Side-chain replacements in a minibinder directed at a cupin

The starting design was a helical minibinder of 82 residues, modelled with its second and fourth helices lying against strands and loops of a cupin from Alphaproteobacteria.

Target sequence, possibly a single domain of the protein: MESLNRRSALVLGVALAPAIGLPQPAAAASMYGPDAGKEILPGIRQVDLGKWPINIATYKTAVATDYVFAPGSGFPDEAMKNDMICQIMEGEIWVKQGDKAYTAKAGHVFACAKDTFEEDKNQSNATAVMRVIDLMPA

Starting binder sequence: SVAESLRAVEEGASLRETMYEFYQRGKEDPAYLEELRRAREAVAEELGRIPPEDPSYRRRLLASMLYYLERVIEAAERALAQ

Predicted complex (target, then binder):
């Protein structure tokens, strides 16, 4: 009974890295706390990283976004609006592109072409982060 | 309206941006949430008229709309009910 009364005291959402002691190893620290970004869909937060003109003839603008996936969240089988380069920054994401499906782990880089279908799911029990660089003709 | 927004998605508007707007409004306005529920039913009915193995763009778009609408409605209901 007393352990149940302490649930409010166990606020994992108050995840400030300890101010004292040695720095946490990079692999142990989450990139984003619970209040970072805007929840664009249930379980998925969007962190805008910026928008830049680029000097590449095919593409005029690059837009960088981090998507933060709660456990069990994902994007459905959906046609991509832009060409994009994606990298898993934290955790892992199950990715399906056409007939190819696999679990992409932190560090993995892949690309998506405009109008191709992709499905993404965080099938783990931990937060995942996918960085998406949209390459836009305007 | 919700129906007009979904038609715009069929014509090329962003599905994700549309669903974001649905979520933001649906969690604050019960009448809008009811409109979302009707749209979910309409999308489900339309999807049900297409063979499930049909690989067409339209079928896949309707399926993704349904996926999003179900999750948006559920989250909005939690927000309104507390």
């Amino acid at each position: 009974m007393e352990s149940l009364n302490r649930r409010s005291a166990l606020v994992l959402g108050v995840a400030l890295a300890p101010a004292i002691g040695l720095p946490q190893p990079a692999a142990a620290a989450s990139m984003y706390g619970p209040d970072a970004g805007k929840e664009i869909l249930p379980g998925i937060r969007q962190v805008d990283l910026g928008k830049w003109p680029i000097n590449i003839a095919t593409y005029k603008t690059a837009v960088a976004t981090d998507y933060v996936f709660a456990p069990g969240s994902g994007f459905p089988d959906e046609a991509m609006k832009n060409d994009m380069i994606c990298q898993i920054m934290e955790g892992e994401i199950w990715v399906k592109q056409g007939d190819k499906a696999y679990t992409a782990k932190a560090g993995h880089v892949f690309a998506c072409a405009k109008d191709t279908f992709e499905e993404d799911k965080n099938q783990s029990n931990a937060t995942a982060v996918m960085r998406v660089i949209d390459l836009m003709p305007a | 309206s919700v129906a007009e927004s979904l038609r715009a998605v069929e014509e090329g508007a962003s599905l994700r941006e549309t669903m974001y707007e649905f979520y933001q409004r649906g969690k604050e306005d019960p009448a809008y949430l009811e409109e979302l529920r009707r749209a979910r039913e309409a999308v489900a009915e339309e999807l049900g008229r297409i063979p499930p193995e049909d690989p067409s763009y339209r079928r896949r778009l309707l399926a993704s709309m349904l996926y999003y609408l179900e999750r948006v409605i559920e989250a909005a209901e939690r927000a309104l009910a507390q």

From binder helix 2, Leu15 and Arg16 met the target around Glu78, while Tyr20 and Tyr23 rested on the strand bearing target Glu39 and Ile40. Helix 4 ran from target Phe117, across the Pro76–Asp77 loop, to Leu41 and Pro42. All structures here were computed, and every outcome is a prediction from a modelled interface, not a measurement. Each design was made from, and compared with, the best one so far, called the incumbent.

1. Arg60Met replaced a helix 4 arginine that formed a salt bridge with target Asp77 and leaned on target Phe117. The design ranked worse than the start. It could not be placed reliably on the target, so its contacts were unknown. Methionine preserves much of arginine's length but has no charge, which suggested that the polar end of the side chain mattered.

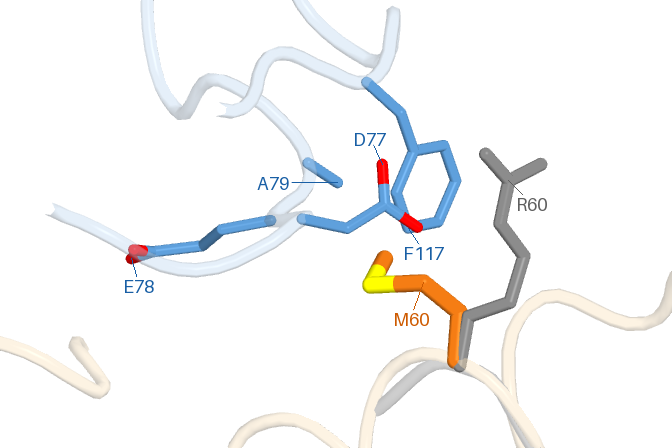
Arg60Met laid onto the earlier pose, with the old side chain in gray, the new one in orange, and target Asp77, Glu78, Ala79 and Phe117 in blue. Dashes in these pictures mark polar contacts in a single prediction; only those that persist from model to model count as bonds in the text.

2. Val2Leu enlarged a helix 1 residue that had no consistent contact with the target. The replacement was predicted to be harmful and was dropped. The binder's placement became uncertain, a result that the contacts did not explain.

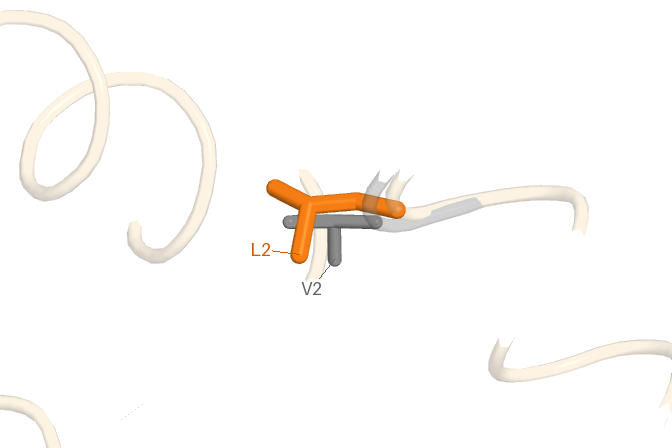
Val2Leu laid onto the earlier pose, with no target residue near enough to be drawn.

3. Arg60Tyr put an aromatic ring and a hydroxyl where arginine had met target Asp77 and Phe117. The ranking was essentially unchanged, and the start remained the incumbent. In a shifted pose, Tyr60 lay against target Asp77 and Lys96 and hydrogen-bonded to Glu119. Binder residues 14 to 16 gained contacts with target Pro76 and Glu78, but the Arg16 salt bridge and some helix 4 packing disappeared. The new interactions seemed roughly to repay those lost.

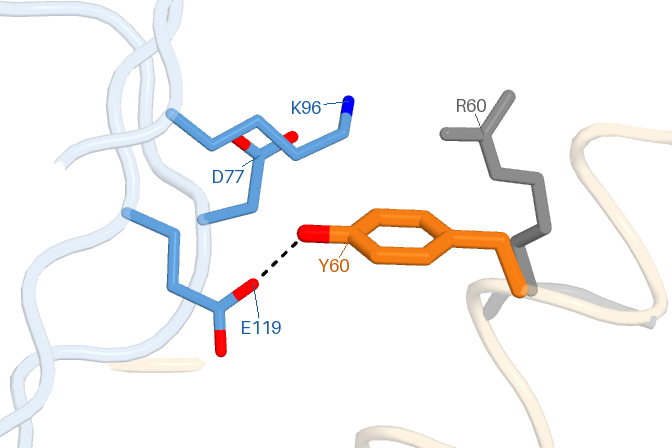
Arg60Tyr near target Asp77, Lys96 and Glu119, with the old binder laid onto the new pose.

4. Tyr68Phe removed the hydroxyl from a helix 4 tyrosine that touched target Leu41, Pro76 and Glu78 and hydrogen-bonded to the last of these. The modelled interface deteriorated, and tyrosine was kept. No dependable pose emerged, but since the two residues differ only in that hydroxyl, its bond to the carboxylate was the likely loss.

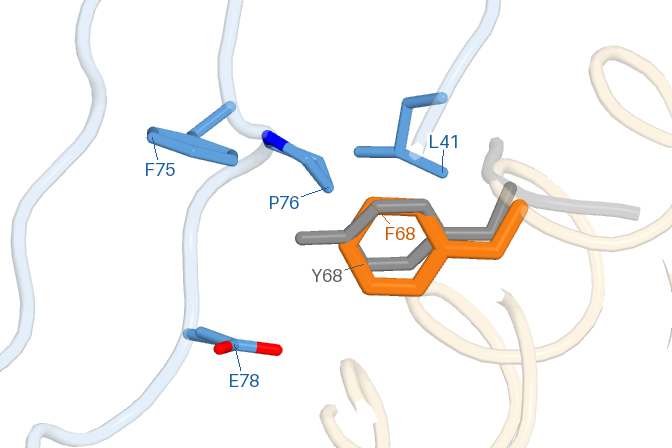
Tyr68Phe among target Leu41, Phe75, Pro76 and Glu78.

5. Tyr67Met exchanged the neighbouring binder tyrosine, which rested on target Pro76 and hydrogen-bonded to the backbone of target Gly74. This design ranked worse and was set aside. Its position on the target was too uncertain to assign contacts. A long, flexible chain without a hydroxyl may have suited this spot poorly.

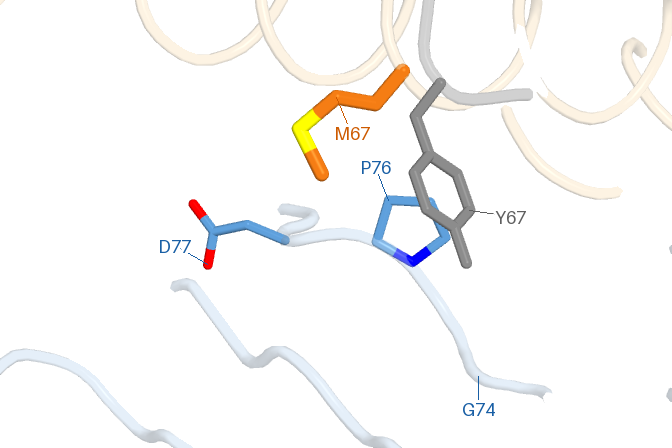
Tyr67Met beside target Gly74, Pro76 and Asp77.

6. Tyr67Ser substituted a short hydroxyl-bearing side chain for the tyrosine that reached target Gly74 and Pro76. It was predicted to be harmless, though it did not displace the incumbent. Serine still touched Pro76, while binder Arg71 took over the bond to the Gly74 backbone and also met Pro76. Binder Tyr57 gained target Ala79, and binder Ser64 lost Pro76. The ring appeared dispensable, at least with a neighbour compensating.

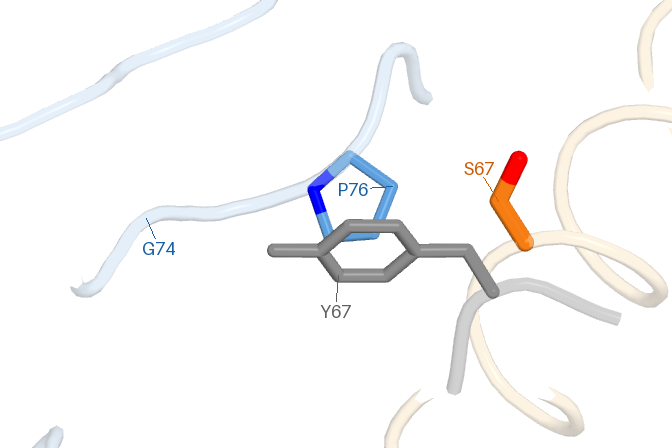
Tyr67Ser with target Gly74 and Pro76.

7. Tyr20Ile placed a branched aliphatic residue on helix 2, where tyrosine had lain against target Ile40. The modelled interface improved greatly, and this design became the incumbent. Ile20 reached both Ile40 and Leu41 of the target, probably fitting this hydrophobic stretch of strand better than the larger, partly polar tyrosine. Binder Ser14 and Leu15 gained hydrogen bonds to target Glu78, and Leu15 met Pro76, whereas binder Arg16 and Arg60 lost their salt bridges. The effect therefore extended beyond the replaced residue.

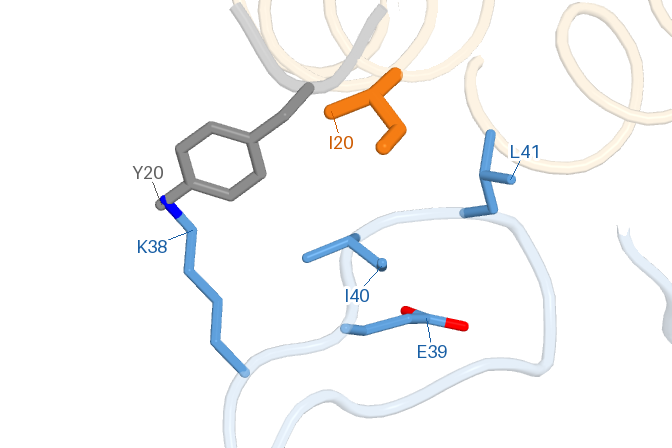
Tyr20Ile alongside target Lys38, Glu39, Ile40 and Leu41.

8. Arg71Met changed a helix 4 arginine that only grazed target Pro42. The replacement was predicted to be helpful and was carried forward with Ile20. Methionine settled against both Pro42 and Pro76 of the target, whose nonpolar rings plausibly favoured an uncharged partner. The salt bridges of binder Arg16 and Arg60 returned, and the contacts just acquired by Ser14 and Leu15 were lost.

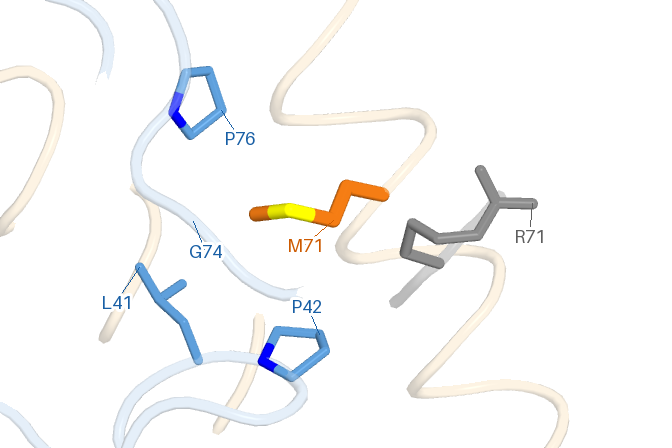
Arg71Met near target Leu41, Pro42, Gly74 and Pro76.

9. Met71Phe introduced an aromatic ring in place of the methionine spanning target Pro42 and Pro76. The design ranked far worse than the incumbent. Phenylalanine retained only Pro42. Hydrophobicity alone was apparently insufficient, and a rigid ring may have been less able to adapt to the space between the prolines.

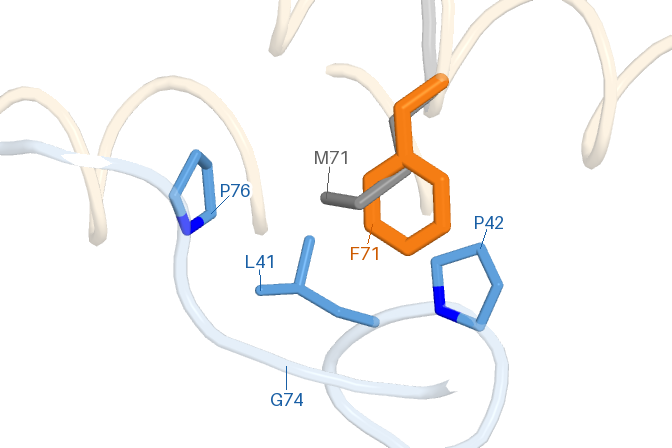
Met71Phe with target Leu41, Pro42, Gly74 and Pro76.

10. Leu15Phe enlarged a helix 2 residue that had only marginal contact with target Glu78. The modelled interface deteriorated, so leucine stayed. Phe15 lay on target Pro76 and Glu78, and the backbones of binder residues 15 and 16 both bonded to Glu78. However, binder Arg16 stopped packing against Glu78, Arg60 left target Phe117, and Ser64 lost a hydrogen bond to the target Asp77 backbone. These losses may have outweighed the local gain.

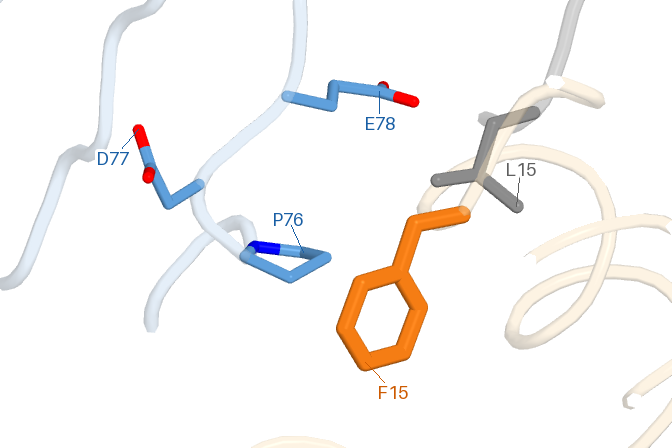
Leu15Phe beside target Pro76, Asp77 and Glu78.

11. Arg16Lys conserved the charge of a helix 2 residue that lay against target Phe75 and Glu78 and formed a salt bridge with the latter. It was predicted to be harmful and was not retained. Lysine touched Phe75 and Pro76 but bonded to Glu78 only through its own backbone. Binder Ser14 and Leu15 gained contacts, while Arg60 lost target Asp77 and Phe117 and Ser64 lost its bond to Asp77. Arginine's reach and broad guanidinium group probably mattered beyond the charge itself.

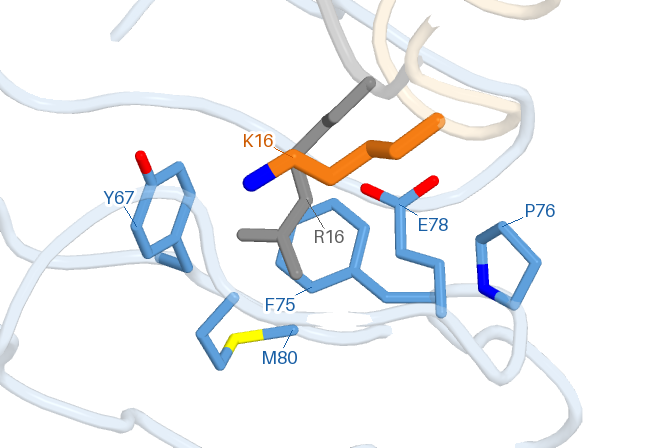
Arg16Lys among target Tyr67, Phe75, Pro76, Glu78 and Met80.

12. Met71Gln put a polar side chain of similar length where methionine contacted target Pro42 and Pro76. This design ranked below the incumbent. Glutamine merely brushed Pro42, and binder Arg16 lost its packing against target Glu78. An amide, which is costly to remove from water, was presumably a poor match for the proline rings.

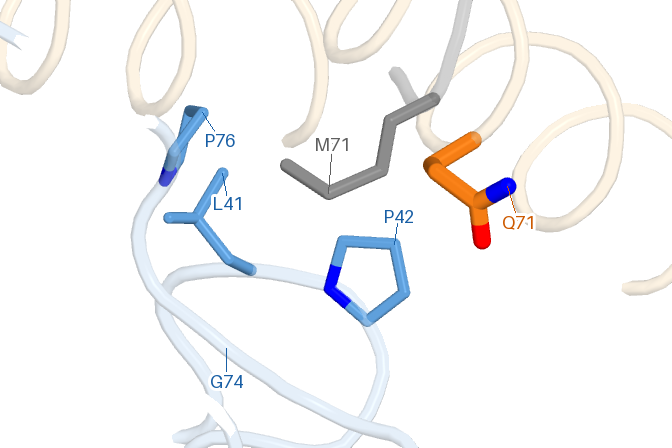
Met71Gln near target Leu41, Pro42, Gly74 and Pro76.

13. Ser14Asp added a negative charge at a binder loop position that scarcely reached target Lys81. The replacement was predicted to be harmless, with no clear gain, and the incumbent stood. Aspartate likewise only skimmed Lys81 and formed no salt bridge, while binder Arg16 again lost packing against target Glu78. Opposite charges seemed to offer little without a close pairing.

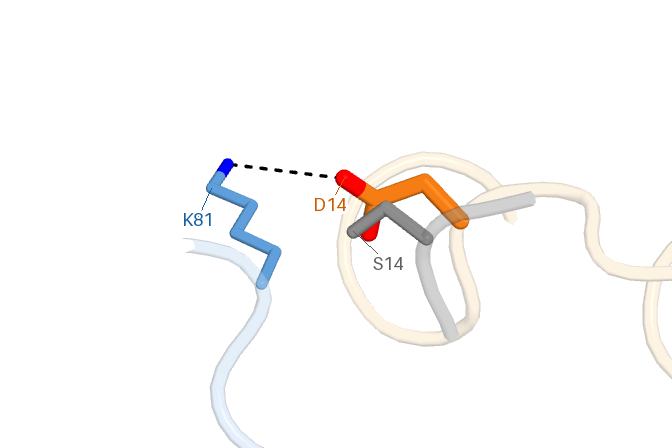
Ser14Asp and target Lys81.

14. Tyr67Ala reduced to a methyl group the binder tyrosine, which in this incumbent rested on target Pro76 without its earlier bond to Gly74. The modelled interface improved, and Ala67 joined Ile20 and Met71 in the incumbent. Alanine preserved the Pro76 contact, although binder Tyr68 lost target Leu41. A small residue may have supplied the useful packing with less bulk to accommodate, but the contacts alone did not account for the gain.

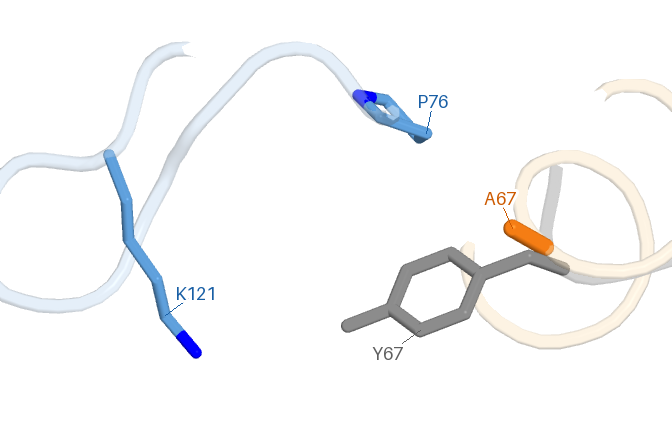
Tyr67Ala with target Pro76 and Lys121.

15. Arg60Ile installed a branched hydrocarbon in place of the arginine that paired with target Asp77 and touched Phe117. The design ranked far worse and was discarded. Isoleucine kept the Phe117 contact but could not form the salt bridge. Together with the methionine and tyrosine designs, this suggested that position 60 needed a polar group able to bond to an acidic target residue.

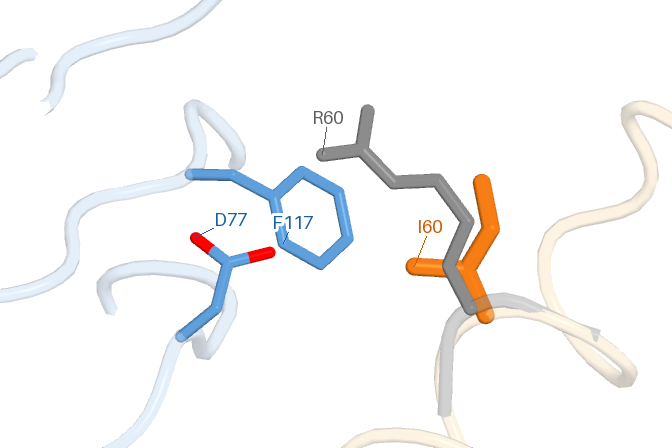
Arg60Ile beside target Asp77 and Phe117.

16. Ala75Leu added bulk to a helix 4 residue seated on target Pro42. The replacement was predicted to be very harmful, and alanine was kept. Leucine touched target Leu41 as well as Pro42, and binder Tyr68 regained Leu41, but binder Tyr23 lost its packing against Glu39, Leu41 and Pro42. The larger side chain probably crowded Tyr23 away from that part of the target.

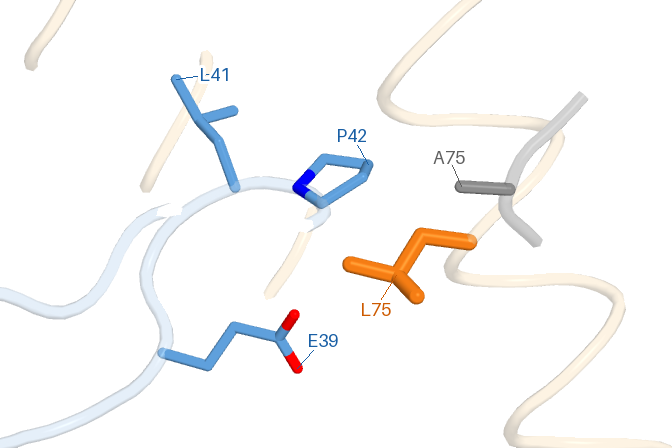
Ala75Leu near target Glu39, Leu41 and Pro42.

17. Arg16Pro replaced the arginine that lay on target Phe75 and paired with Glu78. The modelled interface deteriorated sharply, leaving the incumbent in place. Proline touched only Glu78, with no salt bridge. Losing both that bridge and Phe75 could explain a larger penalty than lysine incurred, and proline may also have strained the backbone of helix 2.

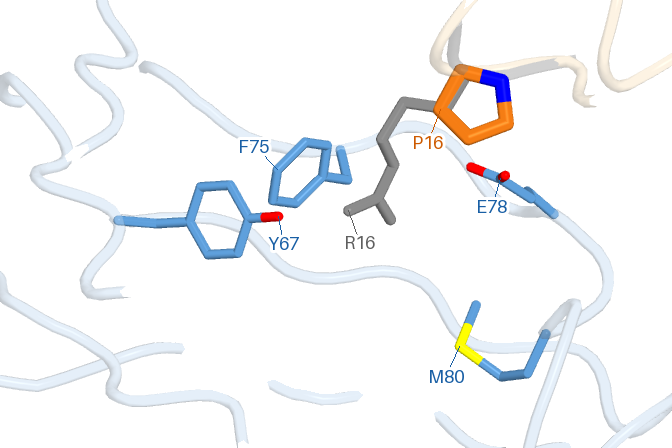
Arg16Pro among target Tyr67, Phe75, Glu78 and Met80.

18. Met71Tyr exchanged a methionine that now contacted target Leu41 as well as Pro42 and Pro76. The design ranked worse and was not adopted. Tyrosine touched both prolines and hydrogen-bonded to the backbones of target Pro42 and Gly74, but it lacked the Leu41 contact, and binder Ala67 lost Pro76. As with phenylalanine, a ring seemed to fit less well than a flexible chain, although the hydrogen bonds may have softened the cost.

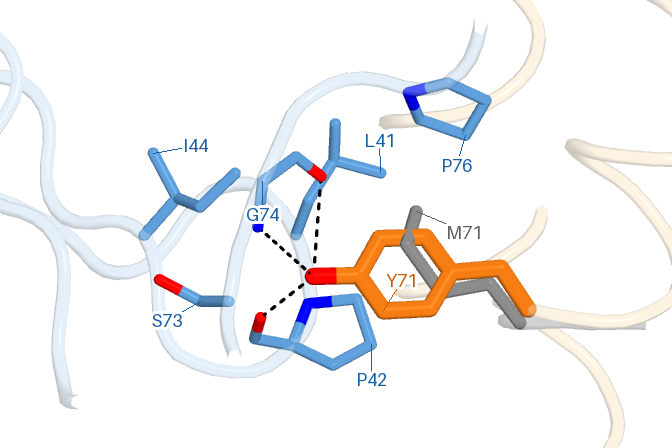
Met71Tyr with target Leu41, Pro42, Ile44, Ser73, Gly74 and Pro76.

The best design overall was design 14, which carried Tyr20Ile, Arg71Met and Tyr67Ala. It ranked far better than the start, and its interface was predicted with confidence.

Final binder sequence: SVAESLRAVEEGASLRETMIEFYQRGKEDPAYLEELRRAREAVAEELGRIPPEDPSYRRRLLASMLAYLEMVIEAAERALAQ

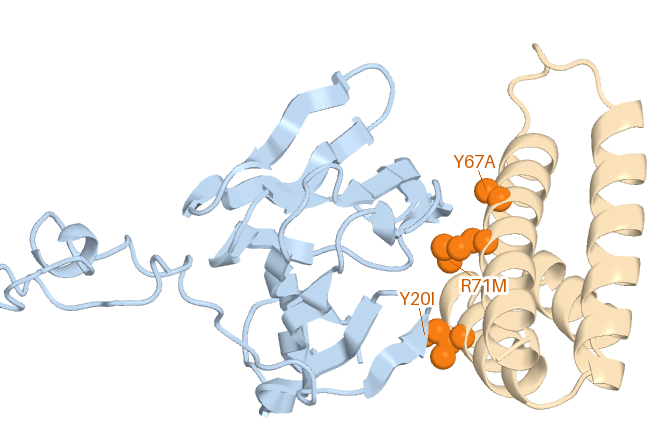
The final complex, with the target in pale blue, the binder in pale orange, and the side chains that differ from the start as orange spheres.

The predictions favoured aliphatic side chains of fitting size on the nonpolar surface formed by target Ile40, Leu41, Pro42 and Pro76. On the binder, this meant isoleucine at position 20, a flexible methionine between the prolines at 71, and alanine at 67 and 75. Binder Tyr23 covered target residues 39 to 42, Gln24 bonded to that strand's backbone, and Tyr57 rested on target Phe117, although none of these three was varied.

At target Asp77 and Glu78, the predictions favoured specific polar partners: arginine at binder positions 16 and 60, each combining a salt bridge with packing against a phenylalanine, and tyrosine with its hydroxyl at 68. Tyrosine was also tolerated at 60, in a shifted pose. The choices to avoid, by the same predictions, were purely nonpolar residues at 60, lysine or proline at 16, aromatic or polar residues at 71, methionine at 67, added bulk at 15 or 75 and, for unclear reasons, leucine at 2. Extra contacts at one position did not ensure a better rank when they cost established ones elsewhere.